# Designing a minibinder for a Xanthomonas sacchari phosphopantetheine-binding protein

The target is a phosphopantetheine-binding protein from Xanthomonas sacchari.

Target sequence: PANAVEQALLEIWTALLKREDLAVSDNFFQKGGHSLLATRLASQIRRRFEVDFTLKSLFELPSIEEQACMIAITKEPGKQLATEQENTMEEFDV

Starting binder sequence: SMLLDKLERLAAQFDGMNVKERKTLLEEIQKNYFQPLMDVVDNGSKADKKRAKKIVMKLFAVALGIHEAEEAAN

Co-folded model of the target and the binder:
Amino acid sequence: PANAVEQALLEIWTALLKREDLAVSDNFFQKGGHSLLATRLASQIRRRFEVDFTLKSLFELPSIEEQACMIAITKEPGKQLATEQENTMEEFDV
Amino acid sequence: SMLLDKLERLAAQFDGMNVKERKTLLEEIQKNYFQPLMDVVDNGSKADKKRAKKIVMKLFAVALGIHEAEEAAN
Repeated sequence: PANAVEQALLEIWTALLKREDLAVSDNFFQKGGHSLLATRLASQIRRRFEVDFTLKSLFELPSIEEQACMIAITKEPGKQLATEQENTMEEFDV
Repeated sequence: SMLLDKLERLAAQFDGMNVKERKTLLEEIQKNYFQPLMDVVDNGSKADKKRAKKIVMKLFAVALGIHEAEEAAN
């Protein structure tokens, strides 16, 4: 992990998935994550970092790297990470 | 797709279930269908990816309700 947020996320993921072979680029849902574990992960992220982190965010940002980036940006006043329009759960017009 | 048809039918059943029943069905779906569902999300046709993502978000909503109920019980 490149920073403290990534290290903390790695600890949370390791405890939830019960795996010690995790990389910060791994996809949560490809490493044993599923819907119930996703709710626990989001809850722990909200508690640990005091940020608003949703299941939609988790689906859109399935790696530690991506989650850490969003968490860091959310904690910096005046910055917001834009949600990807074409790859999110927003309504499709076509 | 027979997989997505089945999952959409199963997902529709949650609305009539209590929390214990929802958890039982969700765990069955996670055990038997979640990995094939995620394979469709990653590798399916554009139409199948859209259907699969909607199913995933329904499963997330159900899981959130179960999580909240379990927290209230503890």

Every structure and outcome here is a computational prediction, and none comes from an experiment.

## The edge of the interface

Q: What does K50M do to the starting design?

A: The substitution is predicted to be neutral. Lys50, in the binder's third helix, only grazes target Phe92, and methionine finds no lasting partner. Binder Gln30 also stops packing against target Leu36, at no evident cost. The starting design remains the running best.

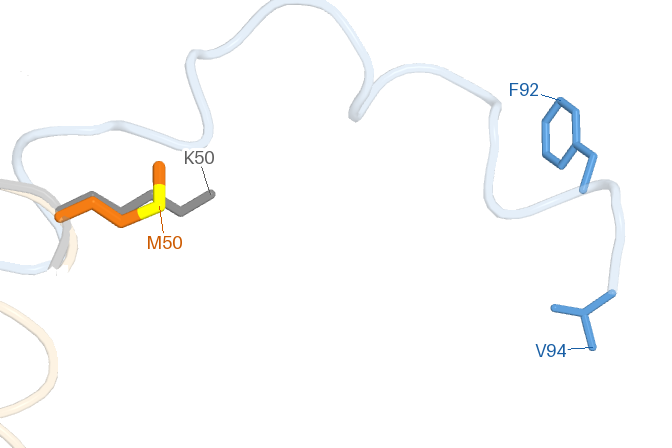
K50M near target Phe92 and Val94, with the old side chain in gray, the new one in orange and target residues in blue. Only one of the repeated predictions is pictured each time, with dashes for its possible hydrogen bonds; the description keeps to bonds found in a majority of the models.

## The polar contacts of helix 2

Q: Can the binder's Gln30 give way to a hydrophobic residue, as in Q30L?

A: Predicted affinity falls, and glutamine stays. From helix 2, Gln30 hydrogen bonds to target His34 and to the backbone of Ser35 and Leu36. Leucine's side chain cannot make such bonds, which probably explains the loss, although the variant has no reliable pose to inspect.

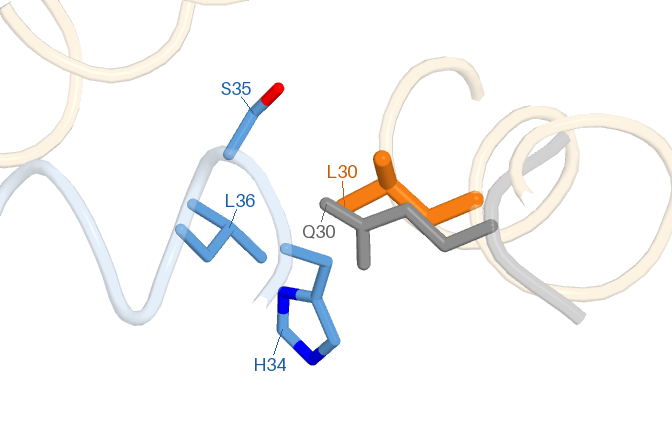
Q30L beside target His34, Ser35 and Leu36.

Q: Further along helix 2, what comes of D42Y?

A: The calculation strongly favors it, and it becomes the running best. Binder Asp42 merely brushes the target's Gln30, whereas tyrosine hydrogen bonds to Asn27 in a target loop. The long ring seems to carry its hydroxyl across a gap that aspartate cannot span.

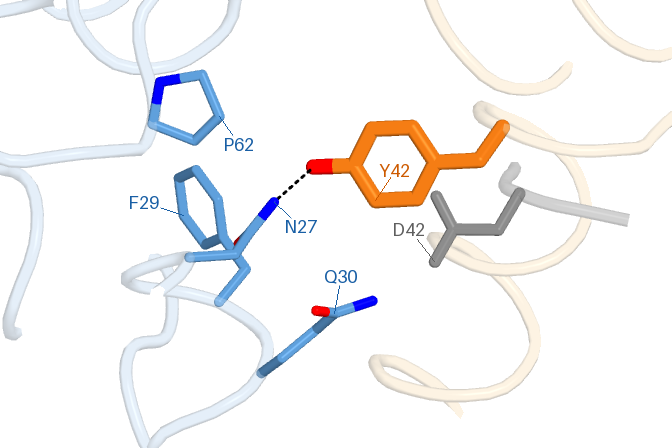
D42Y with target Asn27, Phe29, Gln30 and Pro62.

## Around target Leu36

Q: How does I66S, in helix 3, compare with the new running best?

A: It is predicted to be strongly deleterious. Binder Ile66 rests against target Leu36, while the small, polar serine keeps no stable contact. The change likely strips cover from a hydrophobic side chain.

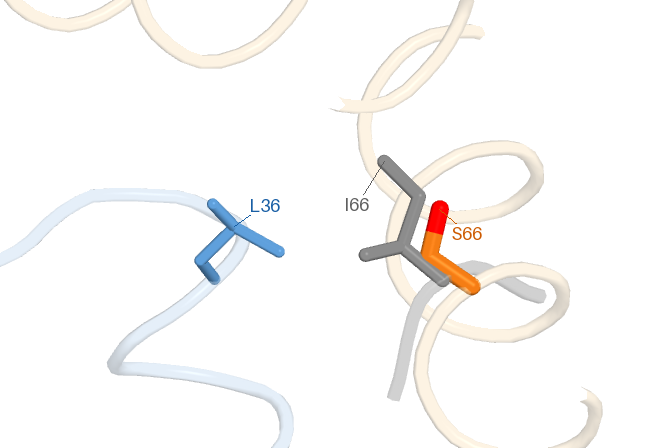
I66S next to target Leu36.

Q: What about I66T, which keeps isoleucine's branched shape?

A: Predicted affinity again drops sharply, so Ile66 stays. Threonine does touch target Leu36, but binder Gln30 loses its hydrogen bond to the backbone of target Ser35. Both results suggest that this position needs more hydrocarbon than a short, polar side chain supplies.

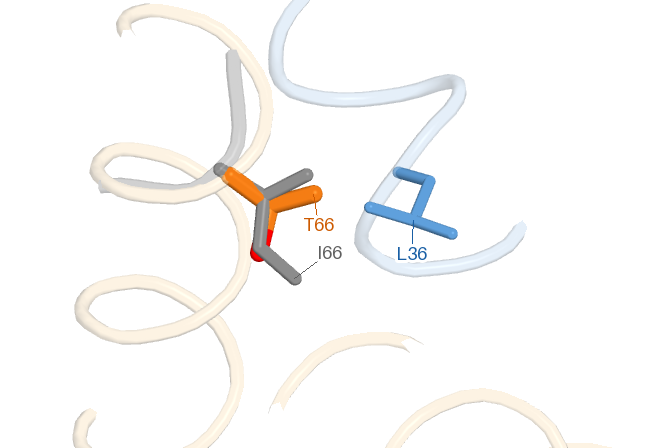
I66T next to target Leu36.

Q: What happens when L26A shortens a side chain in helix 2?

A: The calculation disfavors it, and leucine is retained. Binder Leu26 lies against target Ser35 and Leu36, but alanine reaches only Leu36. Binder Gln30 also loses its bonds to the backbone of both residues, and Ile66 loses touch with Leu36. Bulk at position 26 may help seat this whole patch.

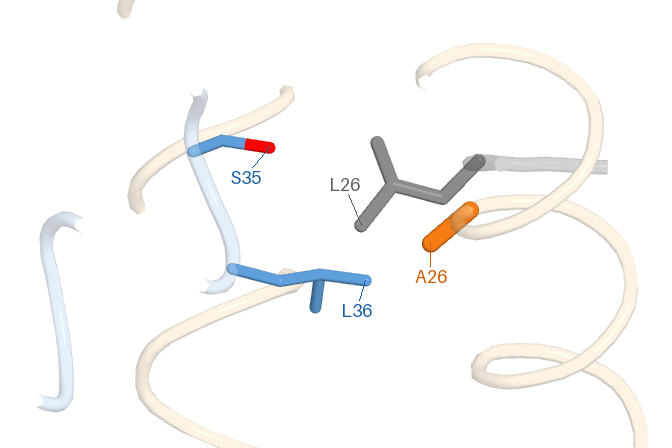
L26A with target Ser35 and Leu36.

Q: How does the slightly larger side chain of A63V fare?

A: It is predicted to be highly deleterious and is dropped. Ala63, in the binder's third helix, sits against target Ser35 and Leu36. The variant cannot be placed with confidence, but valine's extra methyl groups plausibly crowd a close fit.

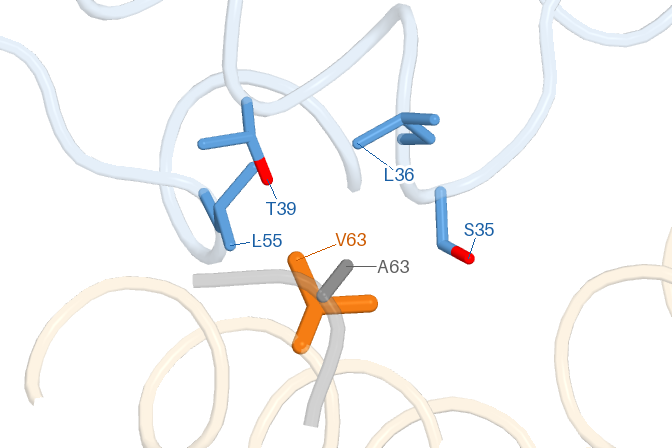
A63V among target Ser35, Leu36, Thr39 and Leu55.

## The rim of the binding site

Q: What is the effect of Y42K, another long side chain at binder position 42?

A: Predicted affinity falls steeply, and tyrosine stays. The hydrogen bond to target Asn27 disappears, and lysine makes only glancing contact with the target's Gln30. Length alone appears insufficient, perhaps because a flexible chain cannot hold its polar tip in place as a ring does.

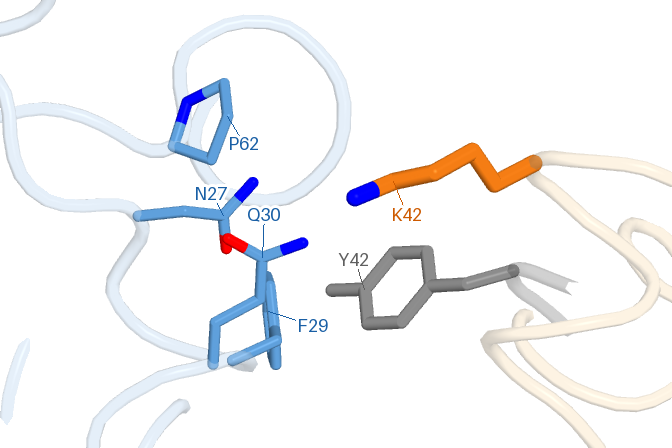
Y42K with target Asn27, Phe29, Gln30 and Pro62.

Q: How does the charge reversal E70R play out near the end of helix 3?

A: It is disfavored by the calculation and is not kept. Binder Glu70 forms a salt bridge with target Arg40, while arginine has no persistent contact. Trading an attraction for two nearby positive charges is the likely cost.

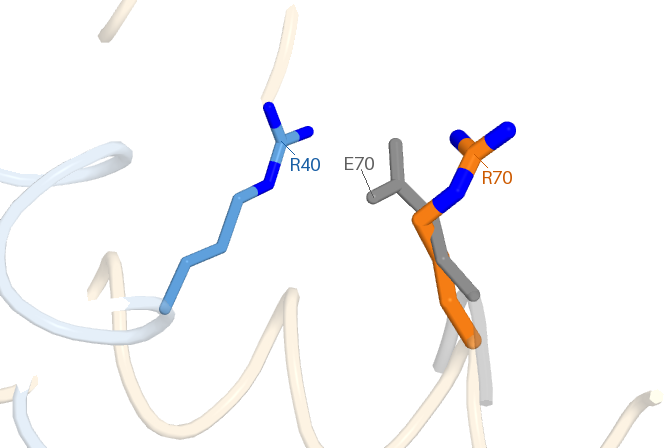
E70R opposite target Arg40.

## The center of the interface

Q: What does A63E do?

A: This substitution is predicted to be severely deleterious, so alanine remains. No dependable pose emerges, but glutamate would bring bulk and charge to the spot where binder Ala63 meets target Ser35 and Leu36. Since uncharged valine also fares badly, limited room is the simplest shared explanation.

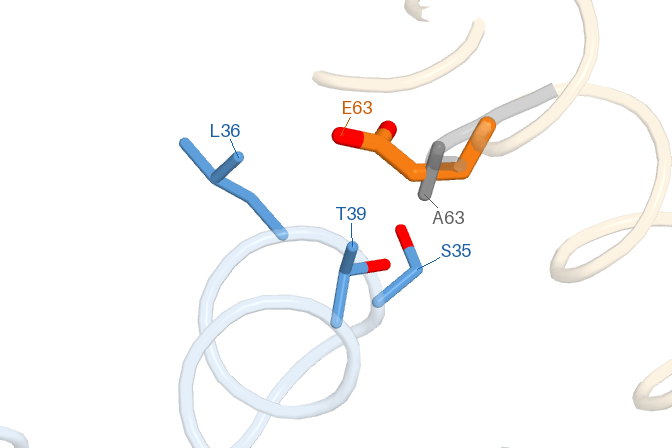
A63E among target Ser35, Leu36 and Thr39.

Q: What follows from F34L, which swaps an aromatic ring for an aliphatic chain?

A: The calculation strongly disfavors it, and phenylalanine is retained. Binder Phe34, in helix 2, packs against the rings of target Phe29 and His34. Leucine may lack the broad, flat face to cover both, though the variant's pose is too uncertain to confirm that.

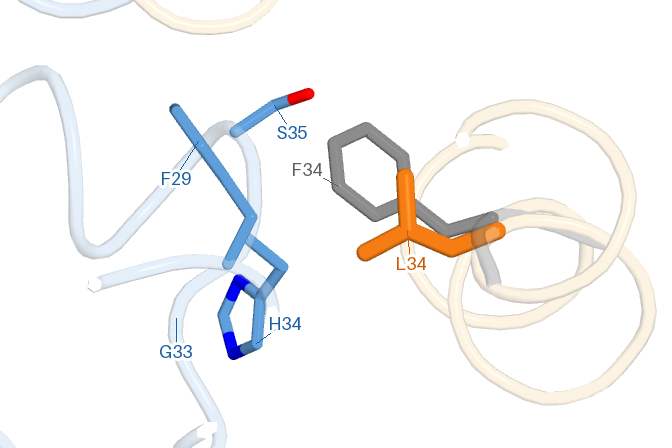
F34L, overlaid on the earlier design's pose, with target Phe29, Gly33, His34 and Ser35.

## Beside target Phe59

Q: What does reversing a charge in helix 3 with K53E achieve?

A: It is predicted to be beneficial and joins Tyr42 in the running best. Binder Lys53 and its replacement both lean on target Phe59, so the contacts do not explain the gain. A change in the wider electrostatics is one possibility.

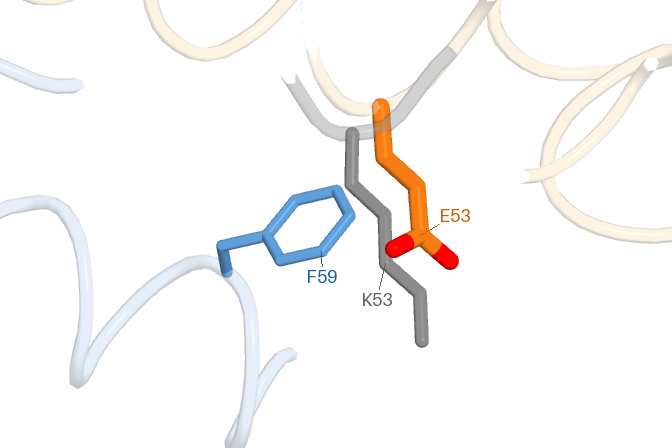
K53E against target Phe59.

## Along helix 2

Q: Does the branching of binder Leu26 matter, as in L26I?

A: The predicted effect is neutral, so leucine stays. Both isomers pack against target Leu36, suggesting that hydrophobic bulk matters more here than exact shape.

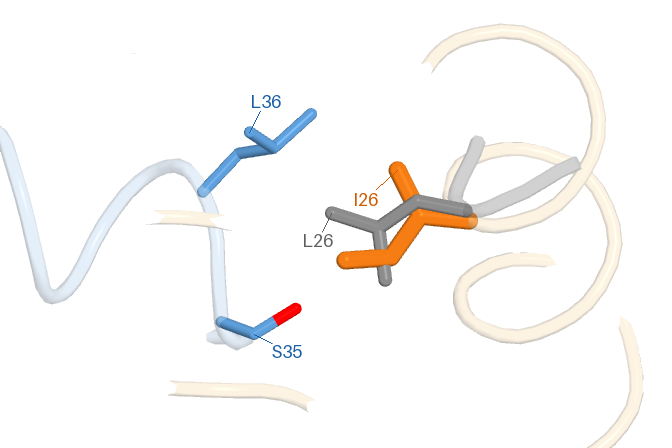
L26I with target Ser35 and Leu36.

Q: How does Y42H, a smaller polar ring, compare?

A: Predicted affinity drops a long way, and Tyr42 is kept. In the running best, this binder tyrosine hydrogen bonds to target Asn27 and packs against both Asn27 and the target's Gln30. Histidine holds none of these contacts, probably because it is too short.

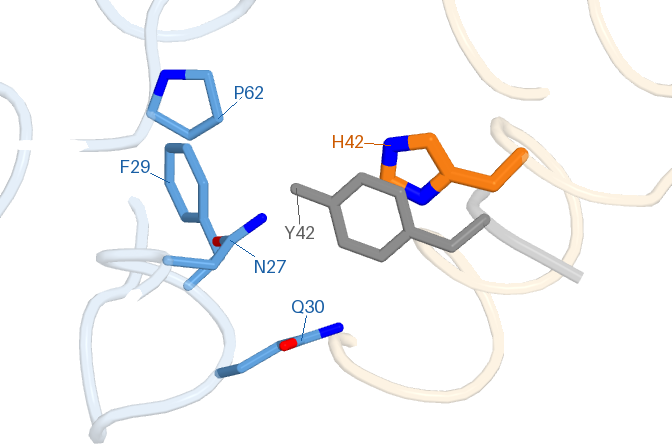
Y42H with target Asn27, Phe29, Gln30 and Pro62.

Q: What comes of Q30D, which puts a shorter, charged side chain on the binder?

A: Predicted affinity rises, and the substitution enters the running best. Like glutamine, aspartate hydrogen bonds to target His34 and Ser35 and to the backbone of Ser35 and Leu36. Its packing shifts from Leu36 to Ser35, and binder Phe34 now touches Ser35 too. These target residues lie at the start of a helix, where exposed backbone NH groups often welcome a carboxylate, so the charge may strengthen the existing bonds.

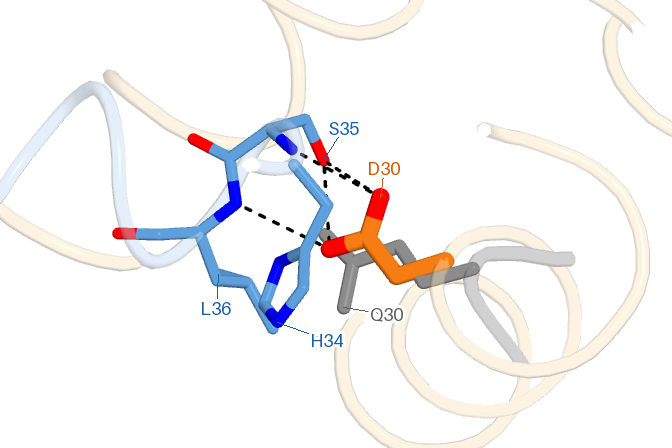
Q30D beside target His34, Ser35 and Leu36.

Q: What does trimming binder Leu26 by one carbon with L26V do?

A: The calculation finds little difference, and the running best is unchanged. Valine preserves the contact with target Leu36, and binder His67 picks up one with target Ser43 without a clear benefit. Valine appears to offer enough bulk where alanine does not.

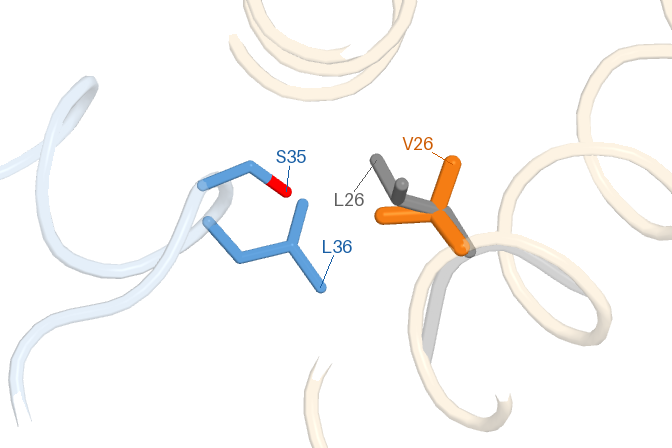
L26V with target Ser35 and Leu36.

## What the target asks of a binder

The best design overall carries Q30D, D42Y and K53E. It is strongly favored over the start by the calculation, and its interface is modelled with confidence.

Final binder sequence: SMLLDKLERLAAQFDGMNVKERKTLLEEIDKNYFQPLMDVVYNGSKADKKRAEKIVMKLFAVALGIHEAEEAAN

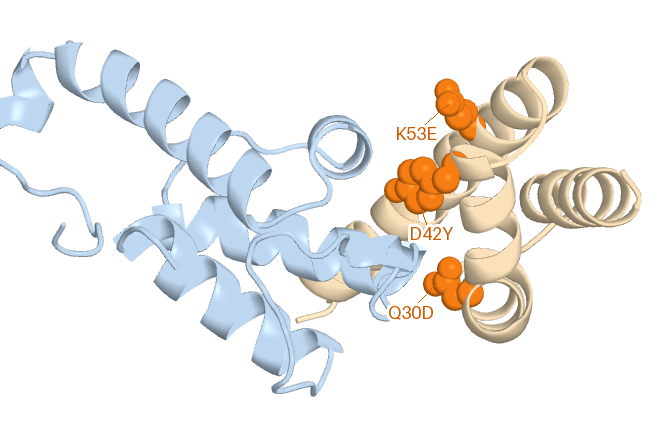
The final complex, with the target in pale blue, the binder in pale orange and the side chains changed by Q30D, D42Y and K53E as orange spheres.

The predictions favor a hydrogen bond acceptor at binder position 30, preferably aspartate, facing target His34, Ser35 and Leu36. Around it, they favor an aromatic Phe34, a small Ala63 and a hydrophobic residue at least as large as valine at position 26. Isoleucine is preferred at 66, although its contact with target Leu36 is not a steady feature of the final model.

Binder Met38, Val41, Val56, Met57 and Phe60 cover target Phe59, with Met38 and Phe60 also meeting Phe29, but none of these is varied in the trials. At the rim, the calculation prefers tyrosine at binder position 42 to reach target Asn27, and glutamate over a positive residue at 53 and 70.

The binder changes to avoid, on these predictions, are enlarging Ala63, removing the ring of Phe34, and replacing Tyr42 with lysine or histidine. The calculation also disfavors leucine at 30, alanine at 26 and short polar residues at 66.